Target, an HTH asnC-type domain-containing protein from Pseudomonadota (possibly one domain of it): MPSLDRYDRQLLRLLQQDASQSVKQLAEAVNLSTTPCWKRLKRLADEGYIRARVALLDPEKLGLGLSVFVQVKTQRHNNAWLEDFARKVMSFEEVVEFYRMSGEWDYMLRVVVRDIAAYDAFYKRLIASVDGLSDISSNFAMEQIKNTTALPIDY
Starting binder, a 64-residue minibinder: SEERRRIQRELRAAAREIEREAKKQGVSGDEYHDIMIKFLQAAVKVYGPPAFGVDLSYSFNFDQ

Computed backbone of the complex, before any changes:
């Protein structure tokens, strides 16, 4: 596995803050000339360190400010059921995060909806789509204190 | 946010009281969910978002 050097990590950190910067701006920020900076950026992208380039939207302005953290327990654990369950959950646009958990609960979902009524509709569609769930817990986010896509990259 | 924390504690206490009564009366998980949805909608009307801190728990117990 190729290792990241200091310049690579600095470029990735800057890109996480603002990916609209030109190659020239990035090169100046990390003390490289434009050509070696461009080659590093291309390599980082080709090697898959940069997964995607997307816009980050403001959920409050879009009326999607309600996050619900949903935990579920399952009665079934065979691979075929798990694959089908995961496929069904991933098909819900409301589910923006989906984790298999250690501990008492088997999965955790972050569900983004407009309001309580929309959450109720999502909930009912979820339980109608899947079987084998024994328990569901819904925890409404009281306050979103921090939500970032930025990874803690060492310098 | 002292007031927000107070509202959350009061809502949690009310939610636990609803849960206690639902268990005493033997309501199904589906009925409990519907009760909690109505409770949360009422809380939002009175206090606005995010006045929440309550759990919605629903068990899919298939034993009869």
């Amino acid at each position: 596995m190729p290792s990241l050097d200091r310049y690579d990590r600095q470029l990735l950190r800057l890109l996480q803050q603002d990916a609209s910067q030109s190659v020239k701006q990035l090169a100046e920020a990390v003390n490289l000339s434009t050509t070696p900076c461009w080659k590093r950026l291309k390599r980082l992208a080709d090697e898959g360190y940069i997964r995607a380039r997307v816009a980050l939207l403001d959920p409050e302005k879009l009326g999607l400010g309600l996050s619900v953290f949903v935990q579920v327990k399952t009665q079934r654990h065979n691979n075929a059921w798990l694959e089908d369950f995961a496929r069904k959950v991933m098909s819900f646009e409301e589910v923006v995060e989906f984790y298999r958990m250690s501990g008492e609960w088997d999965y955790m979902l972050r569900v983004v909806v407009r309001d309580i009524a929309a959450y109720d509709a999502f909930y009912k569609r979820l339980i109608a789509s899947v079987d084998g769930l024994s328990d569901i817990s819904s925890n409404f986010a009281m306050e979103q204190i921090k939500n970032t896509t930025a990874l803690p990259i060492d310098y | 946010s002292e007031e927000r924390r107070r509202i959350q504690r009061e809502l949690r206490a009310a939610a636990r009281e609803i849960e206690r009564e639902a268990k005493k009366q033997g309501v199904s998980g589906d009925e409990y969910h519907d009760i909690m949805i109505k409770f949360l909608q009422a809380a939002v009307k009175v206090y606005g978002p995010p006045a929440f801190g309550v759990d919605l728990s629903y068990s899919f117990n298939f034993d009869q």

Proteins of this family are typically transcription regulators that bind DNA. Everything below, both the structures and the binding outcomes, comes from a prediction model and not from laboratory measurement.

The site on the target combines a helix (I116, A117, Y119, D120, Y123, K124, I127) with a strand (S134 to F140). L66, Q75, W105, L133 and M142 lie around them. It is therefore largely greasy, with charge at D120, K124 and D135.

The starting binder meets it with three helices and a strand. On helix 2, I37, L40 and Q41 cover the target's I116, H33 hydrogen-bonds to D120, and D34 forms a salt bridge with K124, though it also sits near the like-charged D120. On helix 3, F52 reaches L66, I116 and M142. The binder's strand, L56 to F60, pairs backbone to backbone with the target's S134, I136 and S138. This design is the first reference; each trial changes the current reference, which is replaced only when a variant is predicted to bind better.

Trial 1: R4->E

The swap R4->E, on helix 1, leaves predicted binding about level, and the reference stays. R4 has only a marginal contact with the target's M142, and E4 has no lasting one. Elsewhere F52 loses I116 while F62 gains S134. Reversing the charge probably matters little because R4 has no charged partner here.

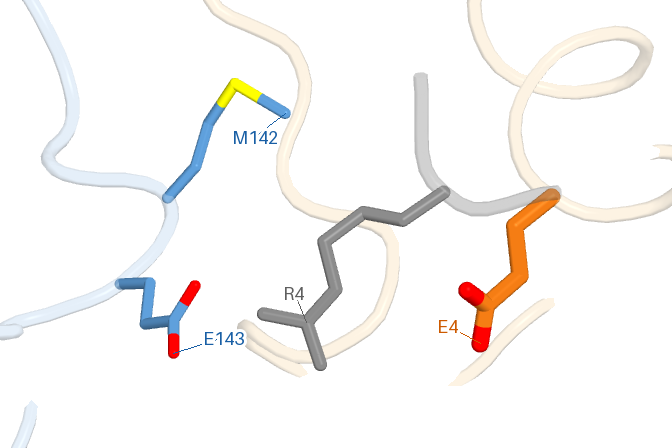
The R4->E swap, with the old side chain gray, the new one orange and the target's M142 and E143 blue. In every panel, a dashed line is a polar contact in that particular model; the discussion ignores those that don't recur across predictions.

Trial 2: I37->D, P50->Q, S59->Q

Three swaps come together: I37->D on helix 2, P50->Q on helix 3 and S59->Q on the strand. The set is predicted to weaken binding, so it is dropped. In the reference, I37 lies against I116 and D120, P50 only grazes M142, and S59 hydrogen-bonds to D135. The variant's pose is too uncertain to show what replaces these contacts. One likely contributor is D37, which would put a negative charge beside greasy I116 and acidic D120, but the trial cannot separate the three swaps.

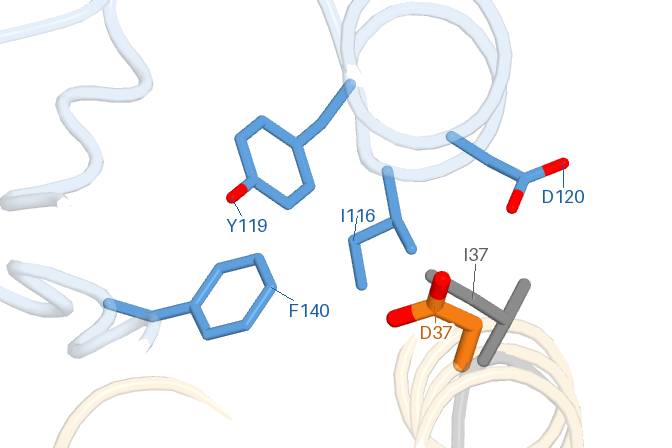
The I37->D swap, with the target's I116, Y119, D120 and F140.

Trial 3: L40->K, F52->L

With L40->K on helix 2 and F52->L on helix 3, computed binding barely moves, and the reference is kept. K40 still touches I116 and F140, as L40 does. L52 gives up L66 but holds I116 and M142 and adds F140. Lysine's long carbon chain may let it stand in for leucine at the edge of a greasy patch.

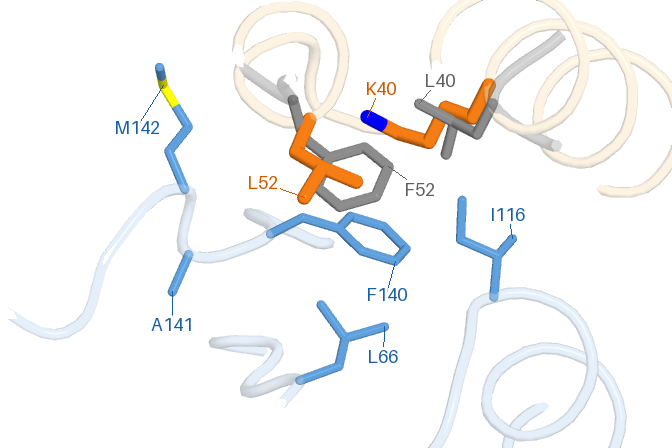
The L40->K and F52->L swaps, with the target's L66, I116, F140, A141 and M142.

Trial 4: G53->L

The swap G53->L, on helix 3, comes out even with the reference, which remains in place. G53 only brushes M142, whereas L53 rests on F140. That gain comes with losses: F52 no longer touches I116 or M142, and D55 loses its hydrogen bond to N139. The added greasy contact may simply be offset by what its neighbors give up.

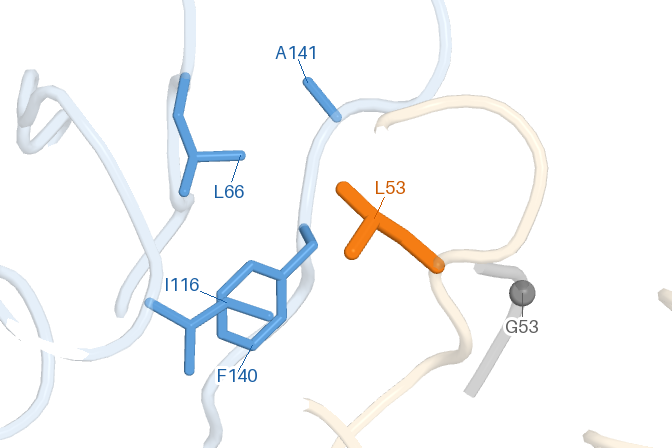
The G53->L swap, with the old binder laid onto the new pose and the target's L66, I116, F140 and A141.

Trial 5: Q41->K

For Q41->K on helix 2, the prediction shows no clear change in binding, and the swap is not carried forward. Q41 contacts I116; K41 contacts A117 instead. The whole pose shifts, and the contacts of D55 with N139 and of L56 with S138 disappear. The contacts do not explain why binding holds level despite these losses.

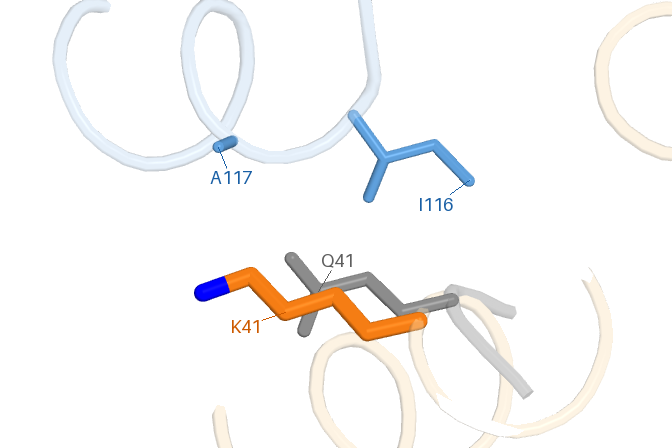
The Q41->K swap, with the target's I116 and A117.

Trial 6: R4->L, S59->T

R4->L on helix 1 and S59->T on the strand together leave predicted binding essentially unchanged, so the reference stands. L4 finds no lasting partner. T59 keeps the hydrogen bond to D135 and also lies against it, while F52 loses I116. Threonine retains serine's hydroxyl, which probably explains why the D135 contact survives.

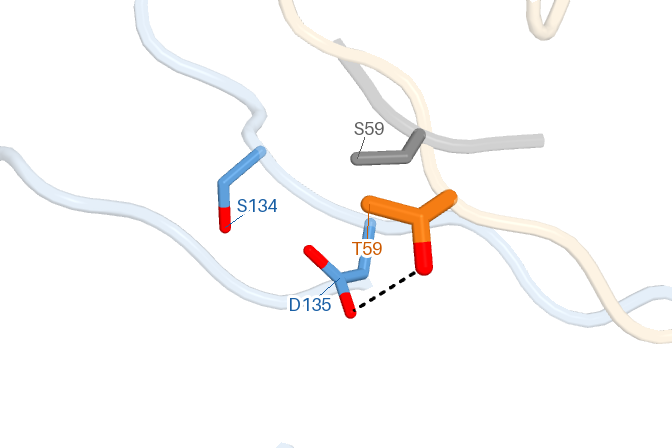
The S59->T swap, with the target's S134 and D135.

Trial 7: L40->A, F60->Y

The pair L40->A, on helix 2, and F60->Y, on the strand, gives computed binding close to the reference's, and neither swap is kept. A40 barely reaches I116 and loses F140. Y60 keeps its backbone pairing with S134 but not F60's side-chain contacts with I127 and I136. F52 also loses M142, while F62 gains S134. Less greasy contact might be expected to cost binding, yet the prediction shows no clear penalty, and the contacts do not say why.

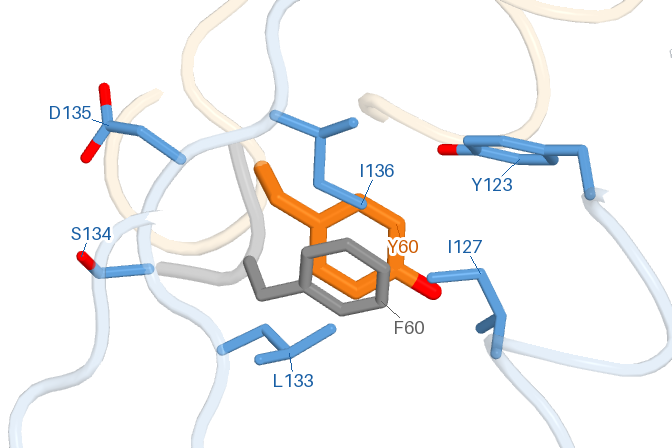
The F60->Y swap, with the target's Y123, I127, L133, S134, D135 and I136.

Trial 8: R4->W, F60->Q, F62->I

R4->W on helix 1, F60->Q on the strand and F62->I in the loop after it are tried together. Predicted binding is again about the same, and the reference is unchanged. W4 settles on M142. Q60 loses I127 but keeps I136 and the backbone pairing with S134, and it gains a hydrogen bond to the target's Y123. I62 loses the contact F62 makes with L133. Gains and losses may cancel, with Q60's polar group finding a partner in Y123.

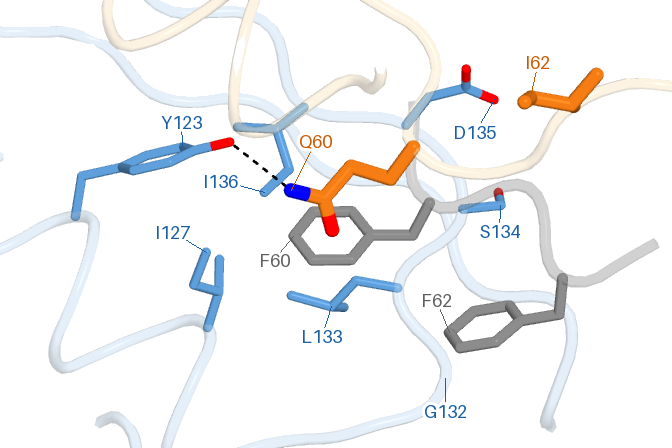
The F60->Q and F62->I swaps, with the target's Y123, I127, G132, L133, S134, D135 and I136.

Trial 9: H33->P, L40->K

Here H33->P and L40->K both fall on helix 2. The pair comes out behind in the prediction, and the reference holds. H33 hydrogen-bonds to D120 and lies against Y123, while L40 covers I116 and F140. No dependable pose shows the new contacts. Proline cannot supply histidine's polar ring and tends to disrupt helices, so P33 is a plausible cause, though the pair is not separated.

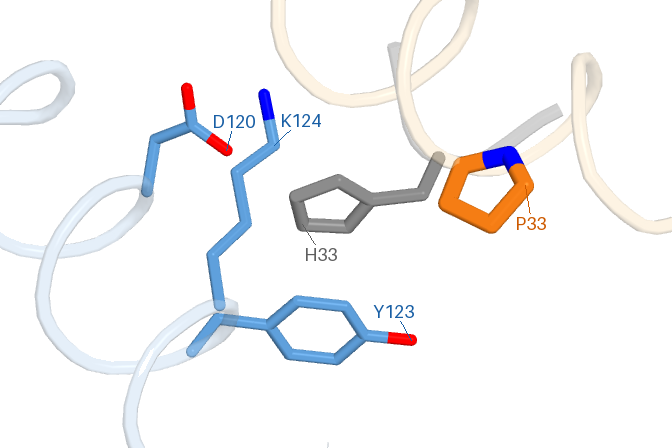
The H33->P swap, with the variant laid onto the earlier design's pose and the target's D120, Y123 and K124.

Trial 10: N61->D

The swap N61->D, in the loop after the strand, has no clear effect on computed binding, and N61 stays. N61 makes only a faint contact with S134, and D61 makes none that lasts. With so little contact to lose, a small effect is unsurprising.

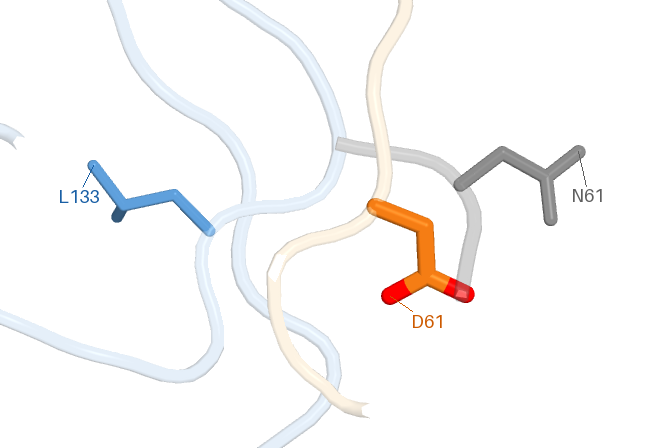
The N61->D swap, with the target's L133.

Trial 11: G53->A

The swap G53->A, on helix 3, is predicted to strengthen binding, and the variant becomes the new reference. The contact at this position hardly changes, since A53, like G53, only skims M142. Nearby, D55 now lies against N139. Alanine generally favors a helix more than glycine does, so a steadier helix 3 is a possible reason.

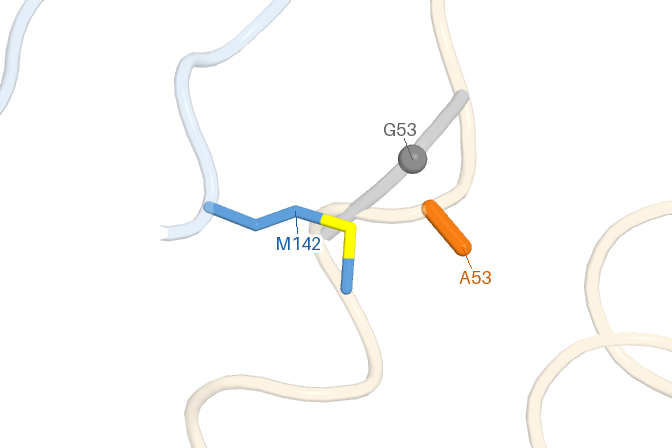
The G53->A swap, with the target's M142.

Trial 12: F52->L

With A53 in place, F52->L on helix 3 leaves predicted binding roughly where it was, and F52 is retained. F52 touches L66, I116 and F140; L52 touches F140 and M142. Leucine is smaller but still greasy, which may be enough here.

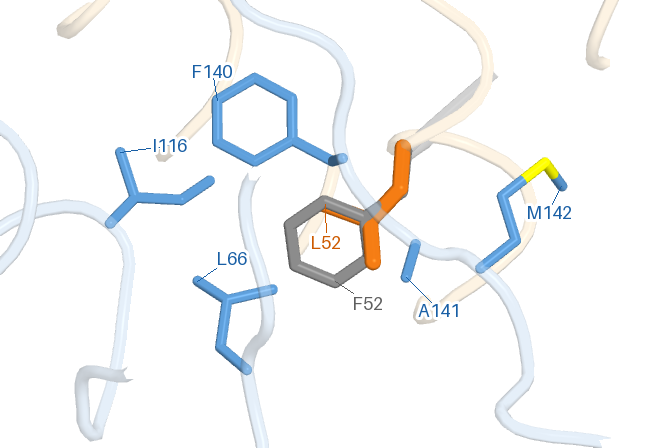
The F52->L swap, with the target's L66, I116, F140, A141 and M142.

Trial 13: V44->I, S57->G

V44->I on helix 2 and S57->G on the strand are made together. They are predicted to diminish binding by a large margin, and the reference is untouched. V44 contacts I116, and S57 both hydrogen-bonds to S137 and lies against it. The new pose is not reliable enough to read. Glycine has no side chain to meet S137 and loosens a strand, so G57 is the likelier culprit, but the pair leaves this open.

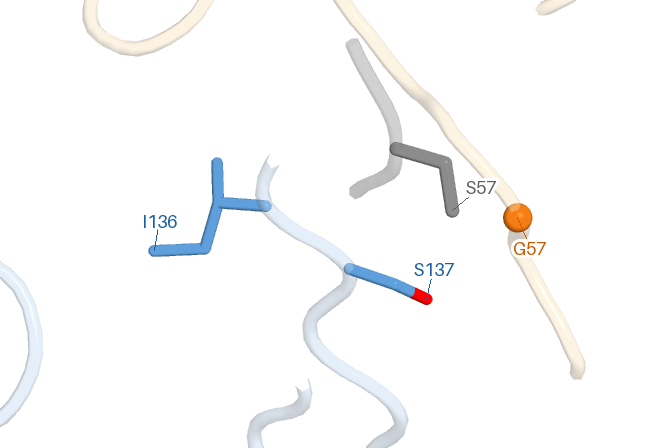
The S57->G swap, with the variant laid onto the earlier design's pose and the target's I136 and S137.

Trial 14: N61->D

N61->D is repeated on the newer reference, and computed binding once more stays about level, so N61 remains. Its slight contacts with Q75 and S134 vanish in D61. As before, there is little at this position to lose.

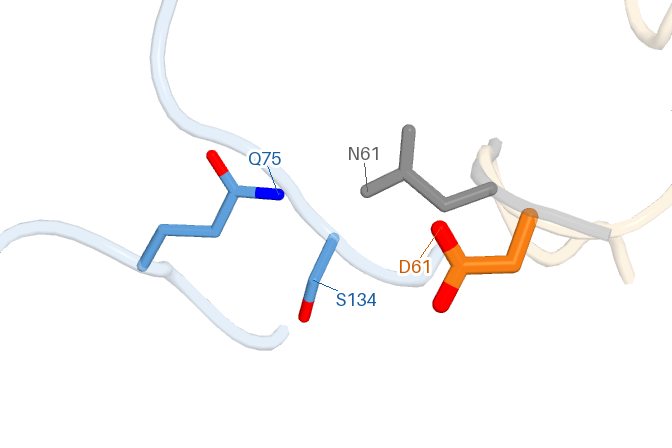
The N61->D swap on the newer reference, with the target's Q75 and S134.

Trial 15: S59->P

The single swap S59->P, on the strand, makes predicted binding weaker, and S59 is kept. S59 hydrogen-bonds to D135; the variant settles into no trustworthy pose. Proline lacks serine's hydroxyl, so it cannot replace that bond, whereas T59 in trial 6 could.

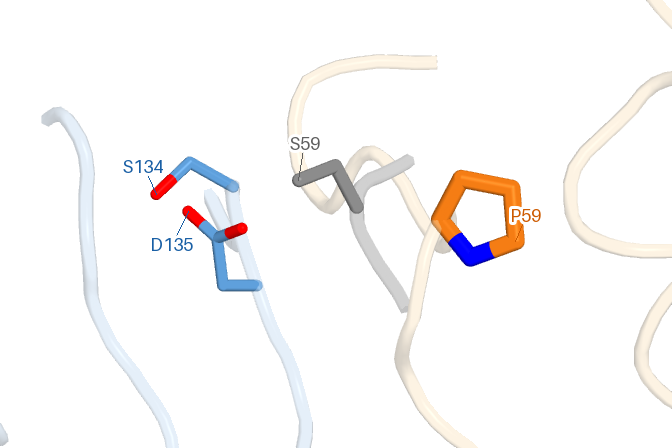
The S59->P swap, with the variant laid onto the earlier design's pose and the target's S134 and D135.

Trial 16: H33->W, A53->M, D55->N

This trial joins H33->W on helix 2, A53->M on helix 3 and D55->N in the following loop. Computed binding goes down, and all three are discarded. The reference has H33 on D120 and Y123, A53 near M142, and D55 hydrogen-bonded to N139. The variant's contacts cannot be read with confidence. Tryptophan is much bulkier than histidine and may not fit beside D120, but any of the three swaps could be responsible.

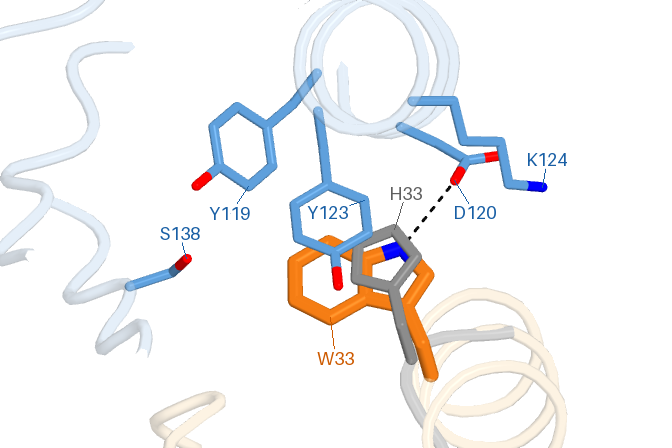
The H33->W swap, with the target's Y119, D120, Y123, K124 and S138.

Trial 17: L56->Y, Y58->V

L56->Y and Y58->V both lie on the binder's strand. Together they are predicted to boost binding by a wide margin, and the pair becomes the reference. Y56 keeps L56's contacts with S138 and F140, including the backbone pairing. V58 keeps the backbone pairing with I136 but gives up Y58's side-chain contacts with Y123 and I136. L40 gains I116. An aromatic ring at 56 may suit F140 well, though the trial does not show how much each swap contributes.

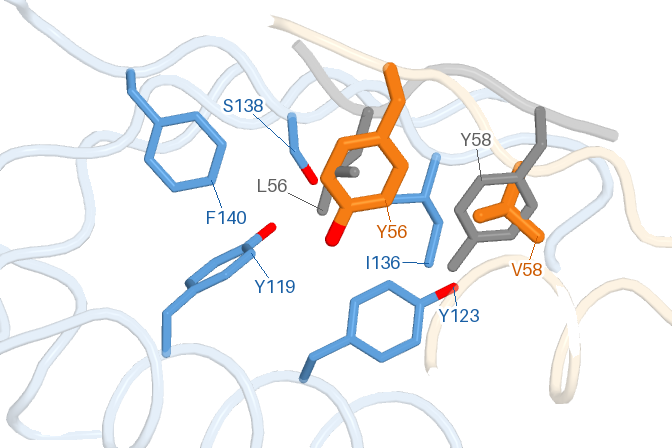
The L56->Y and Y58->V swaps, with the target's Y119, Y123, I136, S138 and F140.

Trial 18: Q8->M, Q41->K, S57->T

The last set is Q8->M on helix 1, Q41->K on helix 2 and S57->T on the strand. Predicted binding is stronger, and all three swaps are carried into the reference. M8 stays on M142, K41 touches A117 as well as I116, and T57 still lies against S137 but without S57's hydrogen bond. F52 loses M142. Methionine is greasier than glutamine and so may suit M142 better, but the gain belongs to the set as a whole.

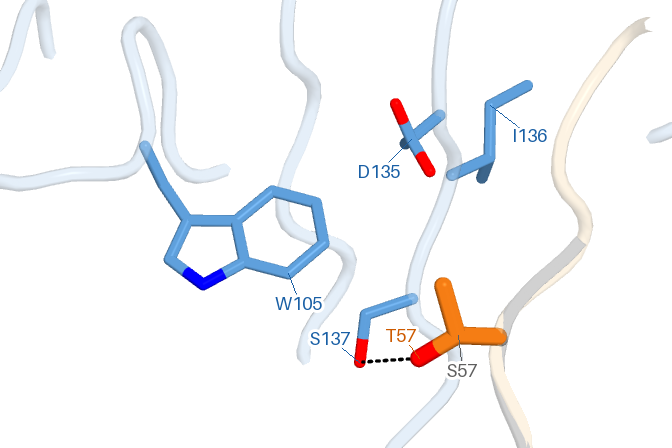
The S57->T swap, with the target's W105, D135, I136 and S137.

The design from trial 18 is the overall best, predicted to bind far more strongly than the starting binder. It carries Q8->M, Q41->K, G53->A, L56->Y, S57->T and Y58->V.

Final binder: SEERRRIMRELRAAAREIEREAKKQGVSGDEYHDIMIKFLKAAVKVYGPPAFAVDYTVSFNFDQ

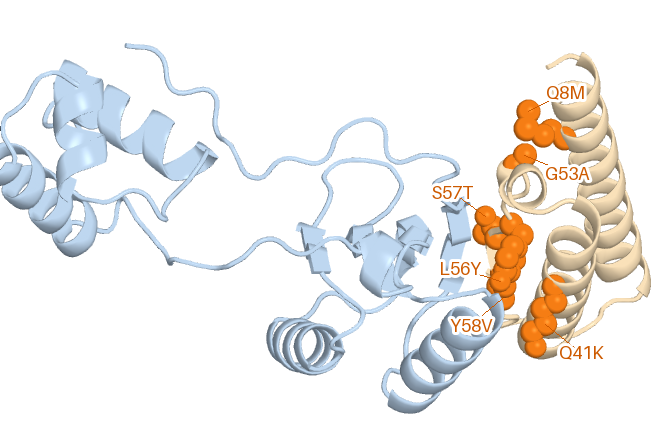
The whole final complex, with the target pale blue, the binder pale orange and the side chains that differ from the start shown as orange spheres.

What this target wants from a binder

The predictions favor a greasy helical face on I116, F140 and M142. I37, L40, F52 and M8 supply it in the final design. L40 and F52 are not strict requirements: F52->L is level even alone, and L40 tolerates lysine or alanine in some pairs.

Beside that face, H33 meets D120 and Y123, and D34 pairs with K124. Both swaps at H33, to proline and to tryptophan, sit in weaker sets, so keeping histidine is the cautious choice.

The strand from 56 to 60 carries much of the rest through backbone pairing with S134, I136 and S138. Tyrosine at 56 with valine at 58 belongs to the largest predicted gain. At 59, a small side chain with a hydroxyl suits D135. Position 57 favors serine or threonine over glycine, though glycine was tried only alongside another swap.

At 53, alanine is the clearest single improvement; leucine adds contact without benefit. Positions 4 and 61 offer little leverage. The main things to avoid are proline in the strand and, with less certainty, proline in helix 2, a negative charge at 37 and glycine at 57.